Our target is the DUF7678 domain-containing protein from Selenomonas.

Target sequence: MYTHGTIQIENETFTYDAKHFDEPSEYGIEGGRISKLGIRKGREVVLNYDRGWVIEPETEGAQLALLAICQKLN

Starting nanobody, numbered sequentially along the chain: QVQLVESGGGSVQAGGSLRLSCAASGTTRLPFGYGWFRQAPGKEREGVAALRLLSGITYYADSVKGRFTVSLDNAKNTVYLQMNSLKPEDTALYYCAASQSLRGDLLAPSSYGYWGQGTQVTVSA

In silico complex, binder last:
Amino acid sequence: MYTHGTIQIENETFTYDAKHFDEPSEYGIEGGRISKLGIRKGREVVLNYDRGWVIEPETEGAQLALLAICQKLN
Amino acid sequence: QVQLVESGGGSVQAGGSLRLSCAASGTTRLPFGYGWFRQAPGKEREGVAALRLLSGITYYADSVKGRFTVSLDNAKNTVYLQMNSLKPEDTALYYCAASQSLRGDLLAPSSYGYWGQGTQVTVSA
Repeated sequence: MYTHGTIQIENETFTYDAKHFDEPSEYGIEGGRISKLGIRKGREVVLNYDRGWVIEPETEGAQLALLAICQKLN
Repeated sequence: QVQLVESGGGSVQAGGSLRLSCAASGTTRLPFGYGWFRQAPGKEREGVAALRLLSGITYYADSVKGRFTVSLDNAKNTVYLQMNSLKPEDTALYYCAASQSLRGDLLAPSSYGYWGQGTQVTVSA
């Protein structure tokens, strides 16, 4: 299943695309349900997970967006 | 900056229960992992229980499996360690720890950058 959405963290808007399943797996974030996740701020990729970390979030905003998305989908 | 304050330690008889609390506070963000560690006199600090925040998956040392439970109350930013069927060998100073890293073994002390002051647990035969 694929989900596209937006997350507002204070004055920042992030967009995301997630591939996720009904069951957790070893490929998911922390063994969860999300196997792919991209988070962007405008055109900038601030996080990329693809069966493993490719780009880890470096800002508080990106980290809070990750937490919110995982609370929903992971 | 993450600040951690443990409470709930004390003395109990073998077979008893205690619940430790670890209140997390800070001005910026939540950690991605929490761990409970313990250190008895003359021994190295050892991982007891841990929780990954993004998935909710928990980990336990073999010596405490089935007796201890780690949990998180996100609304209160508080991590708990429920300790049941306590044994004298559980006597130790218990520490709460927090990691902002998305990687690492959460039962290893080296994975953690933030530590509480510790709370003493003493279990009498």

Every structure and outcome here comes from a prediction model, and none has been measured.

## Round 1: positions 52 and 54

We begin in the binder's CDR2 with Arg52Thr and Leu54Ser, and predicted affinity falls sharply. In the starting design, Arg52 rests against the target's Glu30. Leu54 nestles among the target's Ile29, Glu30, Leu66, Leu67 and Cys70, while its backbone hydrogen-bonds to Glu30 and Asn74. The variant has no reliable placement on the target. A small, polar serine probably cannot cover that largely hydrophobic patch, although threonine may share the blame.

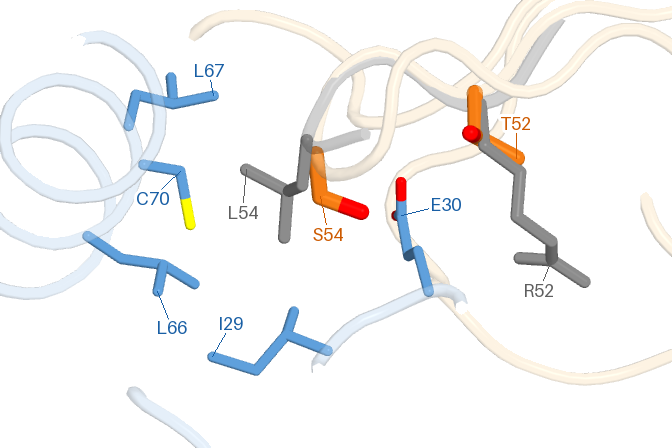
Leu54Ser and Arg52Thr, overlaid on the earlier pose near the target's Glu30, Leu66 and Leu67, with old side chains gray, new ones orange and target residues blue. Each close-up shows one of several predicted models, with close polar atoms joined by dashes; the discussion ignores those that don't recur across predictions.

## Round 2: position 32

Phe32Pro, in CDR1, is predicted to destabilize the complex. The phenylalanine lies against Gln63 on a target helix, and with proline the model cannot settle on a binding position. Proline removes the aromatic surface and constrains the backbone, and either could matter.

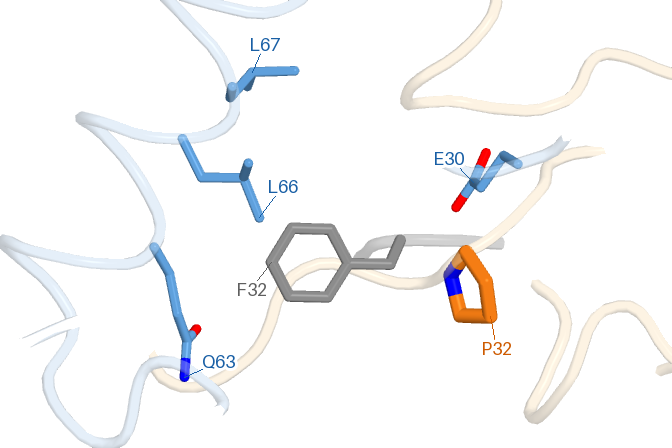
Phe32Pro beside the target's Gln63, Leu66 and Leu67.

## Round 3: positions 29 and 103

Next come Arg29Leu in CDR1 and Arg103Ile in CDR3. By the model, this design is far less likely to bind. Arg29 touches and hydrogen-bonds to the target's Gln63, and Arg103 forms a salt bridge with the target's Glu56. Hydrocarbon side chains can make neither polar bond, and no dependable pose emerges. We cannot tell which substitution costs more.

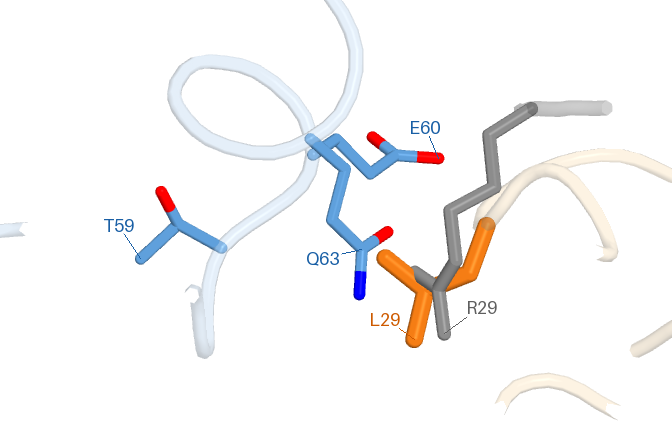
Arg29Leu near the target's Thr59, Glu60 and Gln63.

## Round 4: positions 32 and 55

With Phe32Tyr in CDR1 and Ser55Leu in CDR2, the modelled interface deteriorates badly. Ser55 sits close against the target's Glu30, hydrogen-bonding through both its backbone and its hydroxyl. Leucine is bulkier and has no hydroxyl, which may be why the docking becomes uncertain. But tyrosine also adds a polar group to the ring that meets the target's Gln63, so the cause is unresolved.

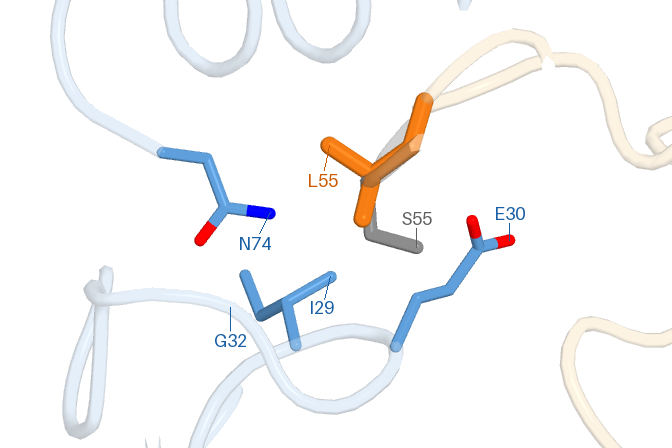
Ser55Leu near the target's Ile29, Glu30 and Asn74.

## Round 5: positions 31 and 102

Now we try Pro31Val in CDR1 and Leu102Ile in CDR3. Predicted affinity rises, and both substitutions enter the best design so far. Neither residue at position 31 keeps steady contact with the target, and isoleucine meets the target's Trp53, Glu56 and Pro57 just as leucine does.

The differences lie elsewhere. The binder's Arg29 gains contact with the target's Leu64, its Leu30 reaches the target's Glu60, and its Arg52 forms a salt bridge with the target's Glu30. Meanwhile, the binder's Leu53 slips off the target's Leu67. Removing proline may let CDR1 settle against the helix, but we cannot credit either substitution alone.

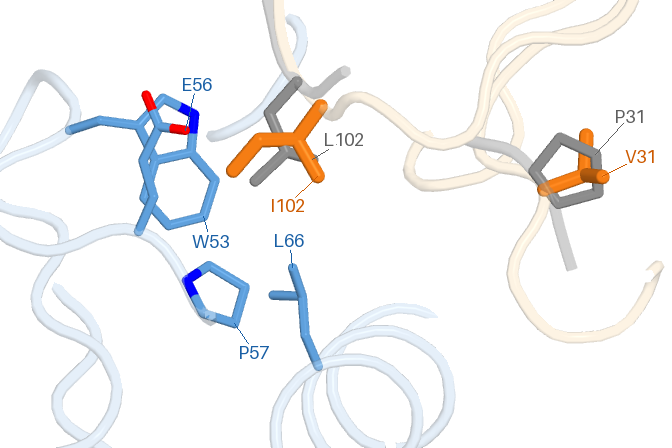
Leu102Ile and Pro31Val, with the target's Trp53, Glu56 and Pro57.

## Round 6: positions 53 and 102

Leu53Glu in CDR2, together with Ile102Ala in CDR3, is predicted to destabilize the complex severely. Leu53 only grazes the target's Glu30, but a glutamate there could put like charges close together. Alanine, for its part, removes most of the side chain that covers the target's Trp53 and Pro57. Either could explain why the model finds no convincing pose.

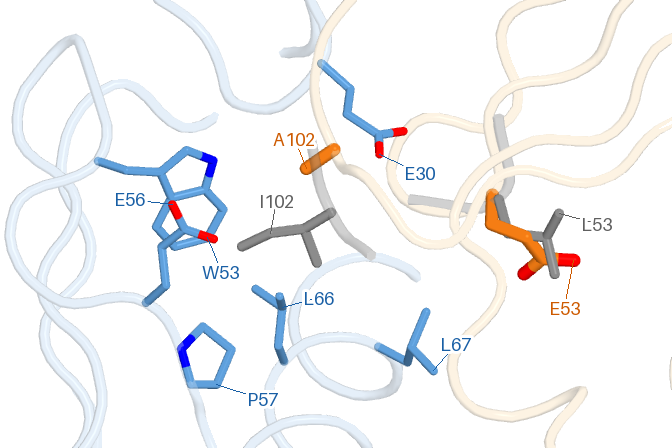
Ile102Ala and Leu53Glu, with the target's Glu30, Trp53 and Pro57.

## Round 7: positions 54 and 55

We change two CDR2 neighbours, Leu54Gly and Ser55Pro, and predicted affinity decreases steeply. The binder's placement is again uncertain. Glycine leaves nothing to fill the patch around the target's Leu66, Leu67 and Cys70. Proline lacks both the hydroxyl and the backbone NH that let serine donate hydrogen bonds, so it seems a poor partner for the target's Glu30.

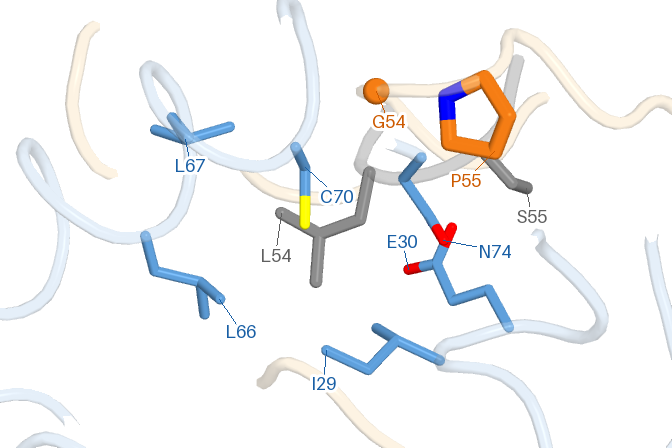
Leu54Gly and Ser55Pro, superimposed on the earlier pose near the target's Glu30, Leu67 and Cys70.

## Round 8: positions 57 and 101

Ile57Leu in CDR2 and Ser101Arg in CDR3 make the design more likely to bind, by the model, and we keep both. Where isoleucine only brushes the target's Glu30 and Gly31, leucine settles onto Gly31. Glycine leaves the backbone exposed, and leucine's shape may fit it better. Position 101 has no lasting target contact before or after, and the binder's Ile102 loses touch with the target's Glu56. The new contact points to leucine, though a contribution from arginine remains possible.

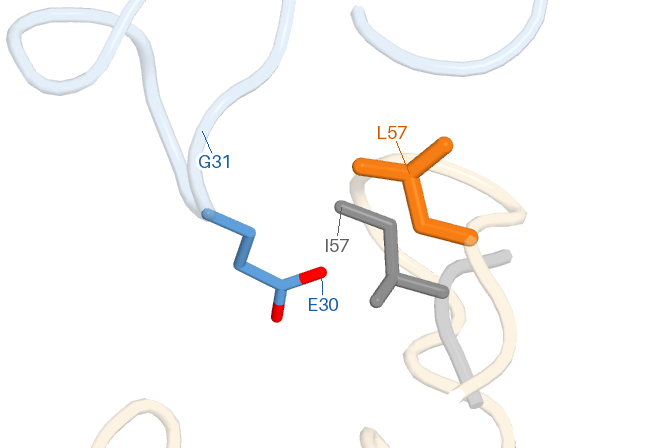
Ile57Leu beside the target's Glu30 and Gly31.

## Round 9: positions 32 and 53

Here we pair Phe32Tyr in CDR1 with Leu53Val in CDR2, and predicted affinity falls. Phe32 now contacts the target's Gln63 and Leu67, whereas tyrosine keeps only Gln63. Valine, like leucine, just skims the target's Glu30 and Leu67. The binder's Ile102 regains the target's Glu56, but Arg52 loses its salt bridge to the target's Glu30, and Ser55 its side-chain hydrogen bond to that residue.

These losses plausibly explain the decline, whichever substitution causes them. Since tyrosine allows a defined pose here, Ser55Leu becomes the stronger suspect in round 4.

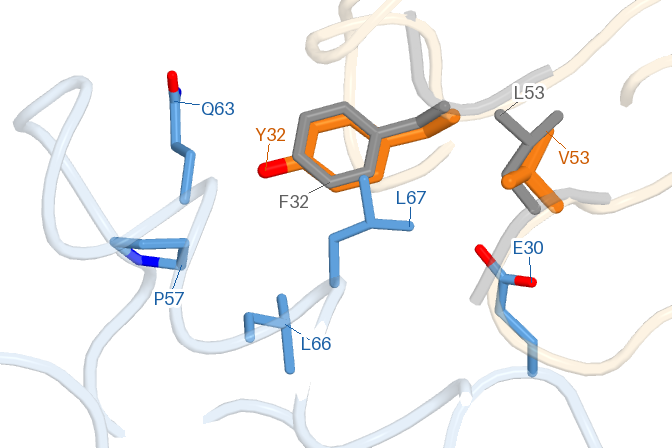
Phe32Tyr and Leu53Val, with the target's Glu30, Gln63 and Leu67.

## Round 10: position 55

On its own, Ser55Ile in CDR2 brings a large decrease in predicted affinity. Serine nestles against the target's Glu30 and hydrogen-bonds to it, while the isoleucine variant cannot be placed with confidence. Taken with the leucine and proline variants, this suggests that the position needs a small, polar residue.

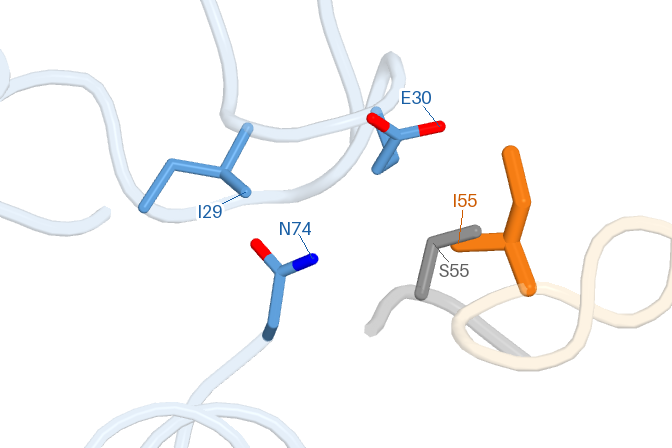
Ser55Ile near the target's Ile29, Glu30 and Asn74.

## Round 11: positions 53 and 54

Staying in CDR2, we make Leu53Met and Leu54Tyr. The modelled interface deteriorates greatly, and no trustworthy pose remains. Leu53 has only glancing contact with the target's Glu30 and Leu67, so the more deeply engaged Leu54 is the likelier source of trouble. Tyrosine's rigid ring may not fit the space beside the target's Leu66, Leu67 and Cys70, though methionine is not tested alone.

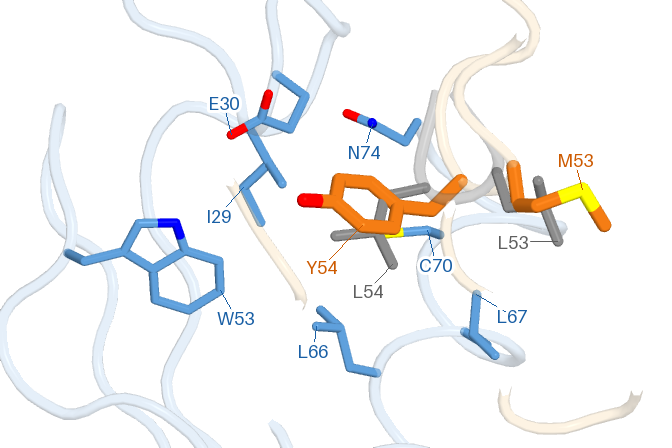
Leu54Tyr and Leu53Met, with the target's Glu30, Leu66, Leu67 and Cys70.

## Round 12: positions 30 and 53

Leu30Phe in CDR1 and Leu53Tyr in CDR2 leave the design much less likely to bind, by the model. The binder's Leu30 leans on the target's Glu60 and Leu64, while Leu53 is marginal to the interface. With both aromatic rings present, the docking is unresolved. One or both may be too bulky.

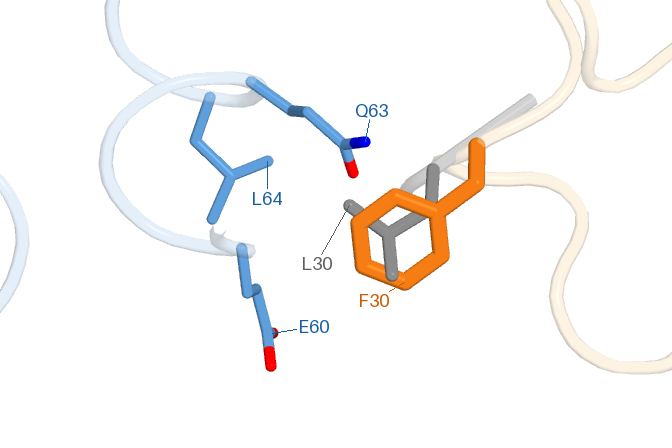
Leu30Phe beside the target's Glu60, Gln63 and Leu64.

## Round 13: position 113

With Gly113Ala in CDR3, predicted affinity is essentially unchanged. Neither residue makes steady contact with the target, so the added methyl group appears to have little to affect. We keep glycine.

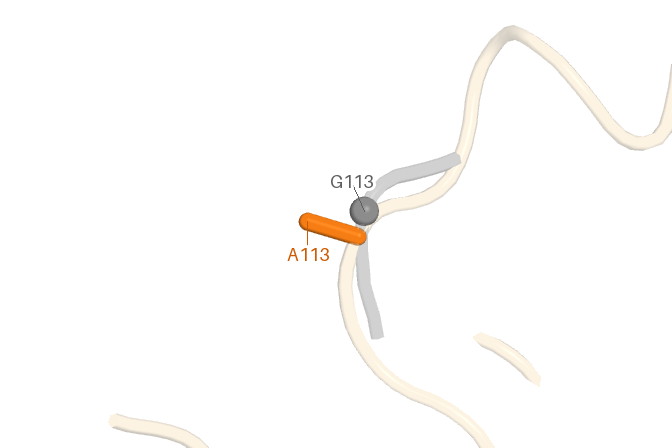
Gly113Ala, with no target residue close enough to draw.

## Round 14: position 108

Ala108Ser, also in CDR3, leaves the modelled interface about as good as before. The position has no persistent target contact with either residue, and the new hydroxyl finds no partner on the target. The best design so far retains alanine.

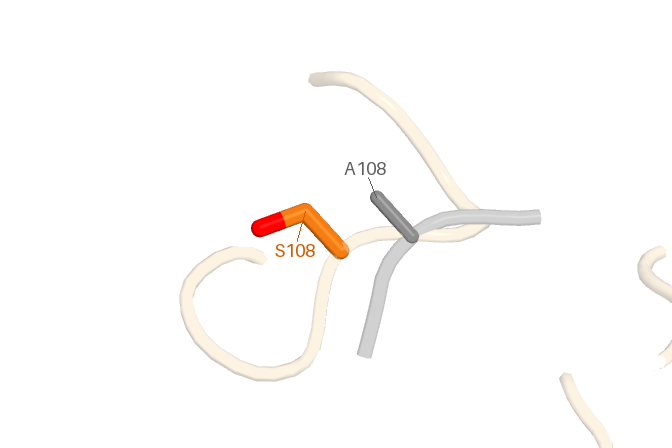
Ala108Ser, with no target residue within drawing range.

## Round 15: position 103

Arg103Gly in CDR3 is predicted to stabilize the complex, and we carry it forward. Arginine lies against the target's Trp53 and forms a salt bridge with Glu56. Glycine gives up both and instead hydrogen-bonds through its backbone to the target's Glu30, which the binder's Ile102 now touches too. In CDR2, Leu54 and Ser55 lose their backbone hydrogen bonds to that glutamate, and Ser55 also loses its side-chain bond to the carboxylate.

So Glu30 shifts some of its bonding from CDR2 to CDR3. Glycine's small size and flexibility probably allow this close approach, which seems to be worth more than the salt bridge.

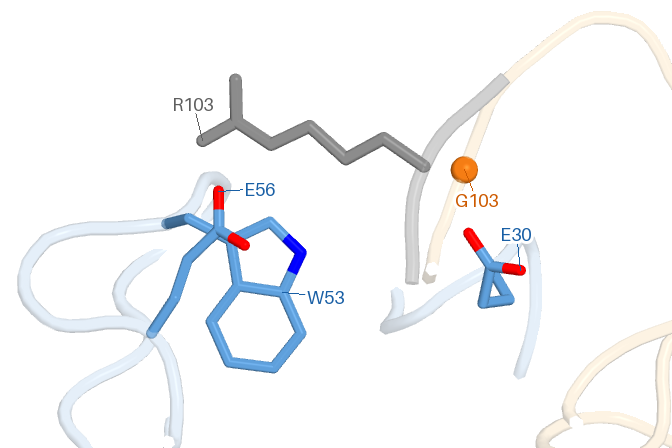
Arg103Gly with the target's Glu30, Trp53 and Glu56.

## Round 16: position 103

At the same position we try Gly103Tyr, and predicted affinity falls a long way. Tyrosine contacts the target's Trp53 and Glu56 and hydrogen-bonds to Glu56. However, the backbone bond to the target's Glu30 disappears, as does Ile102's contact with it. Like arginine, tyrosine engages Trp53 and Glu56 rather than Glu30, which appears to be the less valuable arrangement. A side chain can make good-looking contacts and still be costly.

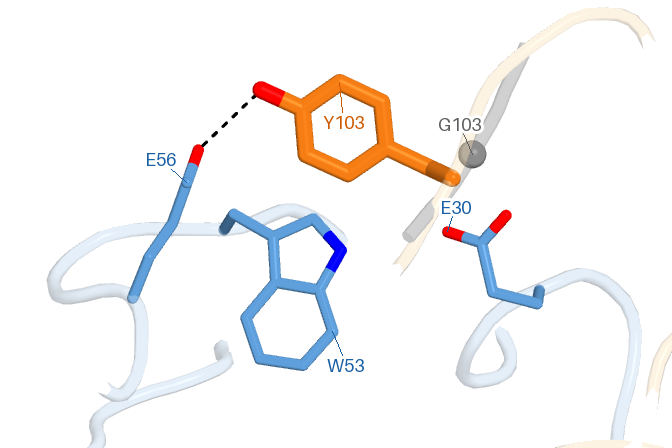
Gly103Tyr among the target's Glu30, Trp53 and Glu56.

## Round 17: positions 52 and 108

We combine Arg52Asn in CDR2 with Ala108Ser in CDR3. Predicted affinity increases, and both join the best design so far. Asparagine stays against the target's Glu30, replacing the salt bridge with a hydrogen bond, while the binder's Leu54 loses contact with the target's Ile29.

Position 108 still has no steady target contact, and Ala108Ser alone made little difference in round 14, so asparagine is the probable source of the gain. A compact amide may suit the crowded surroundings of Glu30 better than a long arginine.

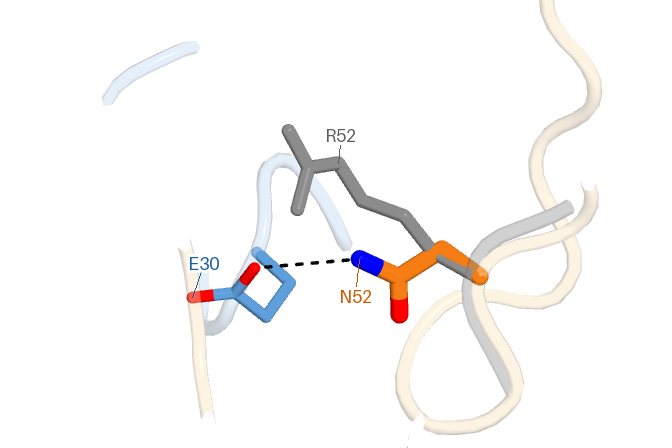
Arg52Asn beside the target's Glu30.

## Round 18: positions 30 and 54

Leu30Glu in CDR1 and Leu54Asp in CDR2 are predicted to destabilize the complex strongly. The binder's Leu30 rests on the target's Glu60 and Leu64, and its Leu54 on the target's Glu30, Leu66, Leu67 and Cys70. The variant yields no reliable pose. Each substitution puts a negative charge beside both a glutamate and hydrophobic surface, so repulsion and the cost of burying charge may contribute.

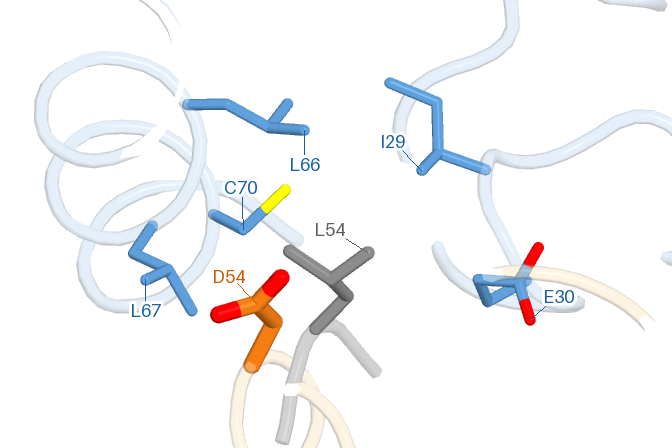
Leu54Asp, laid onto the earlier pose near the target's Glu30, Leu66, Leu67 and Cys70.

## What this target wants

The best design overall comes from round 17 and carries Pro31Val, Arg52Asn, Ile57Leu, Ser101Arg, Leu102Ile, Arg103Gly and Ala108Ser. Its predicted affinity is far higher than at the start, and its interface is modelled with confidence.

Final sequence: QVQLVESGGGSVQAGGSLRLSCAASGTTRLVFGYGWFRQAPGKEREGVAALNLLSGLTYYADSVKGRFTVSLDNAKNTVYLQMNSLKPEDTALYYCAASQRIGGDLLSPSSYGYWGQGTQVTVSA

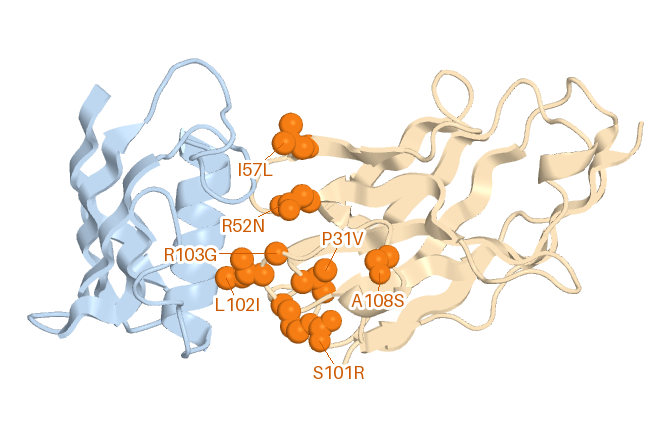
The whole final complex, with the target pale blue, the binder pale orange and side chains that differ from the start as orange spheres.

The predictions favor surrounding the target's Glu30 with compact hydrogen-bonding partners: the binder's Asn52, Ser55 and the backbone of Gly103. Salt bridges at positions 52 and 103 prove dispensable in the model.

They also favor hydrophobic side chains of moderate size. The binder's Leu54 covers the target's Leu66, Leu67 and Cys70, with its backbone bonded to Asn74. The binder's Ile102 spans the target's Glu30, Trp53 and Pro57, and its Leu57 rests on the target's Gly31. In CDR1, Phe32 meets the target's Gln63 and Leu67, and Leu30 meets Glu60 and Leu64. Arg29 supplies the positive charge, forming salt bridges with the target's Glu10 and Glu60 while touching Leu64.

The clearest things to avoid, by the model, are a bulky hydrophobic residue at binder position 55, a large side chain at 103 and proline at 32. Every variant that replaces Leu30, Leu53 or Leu54 also fares worse, although always with another substitution alongside. The predictions therefore favor keeping those leucines, and keeping negative charge away from the target's glutamates.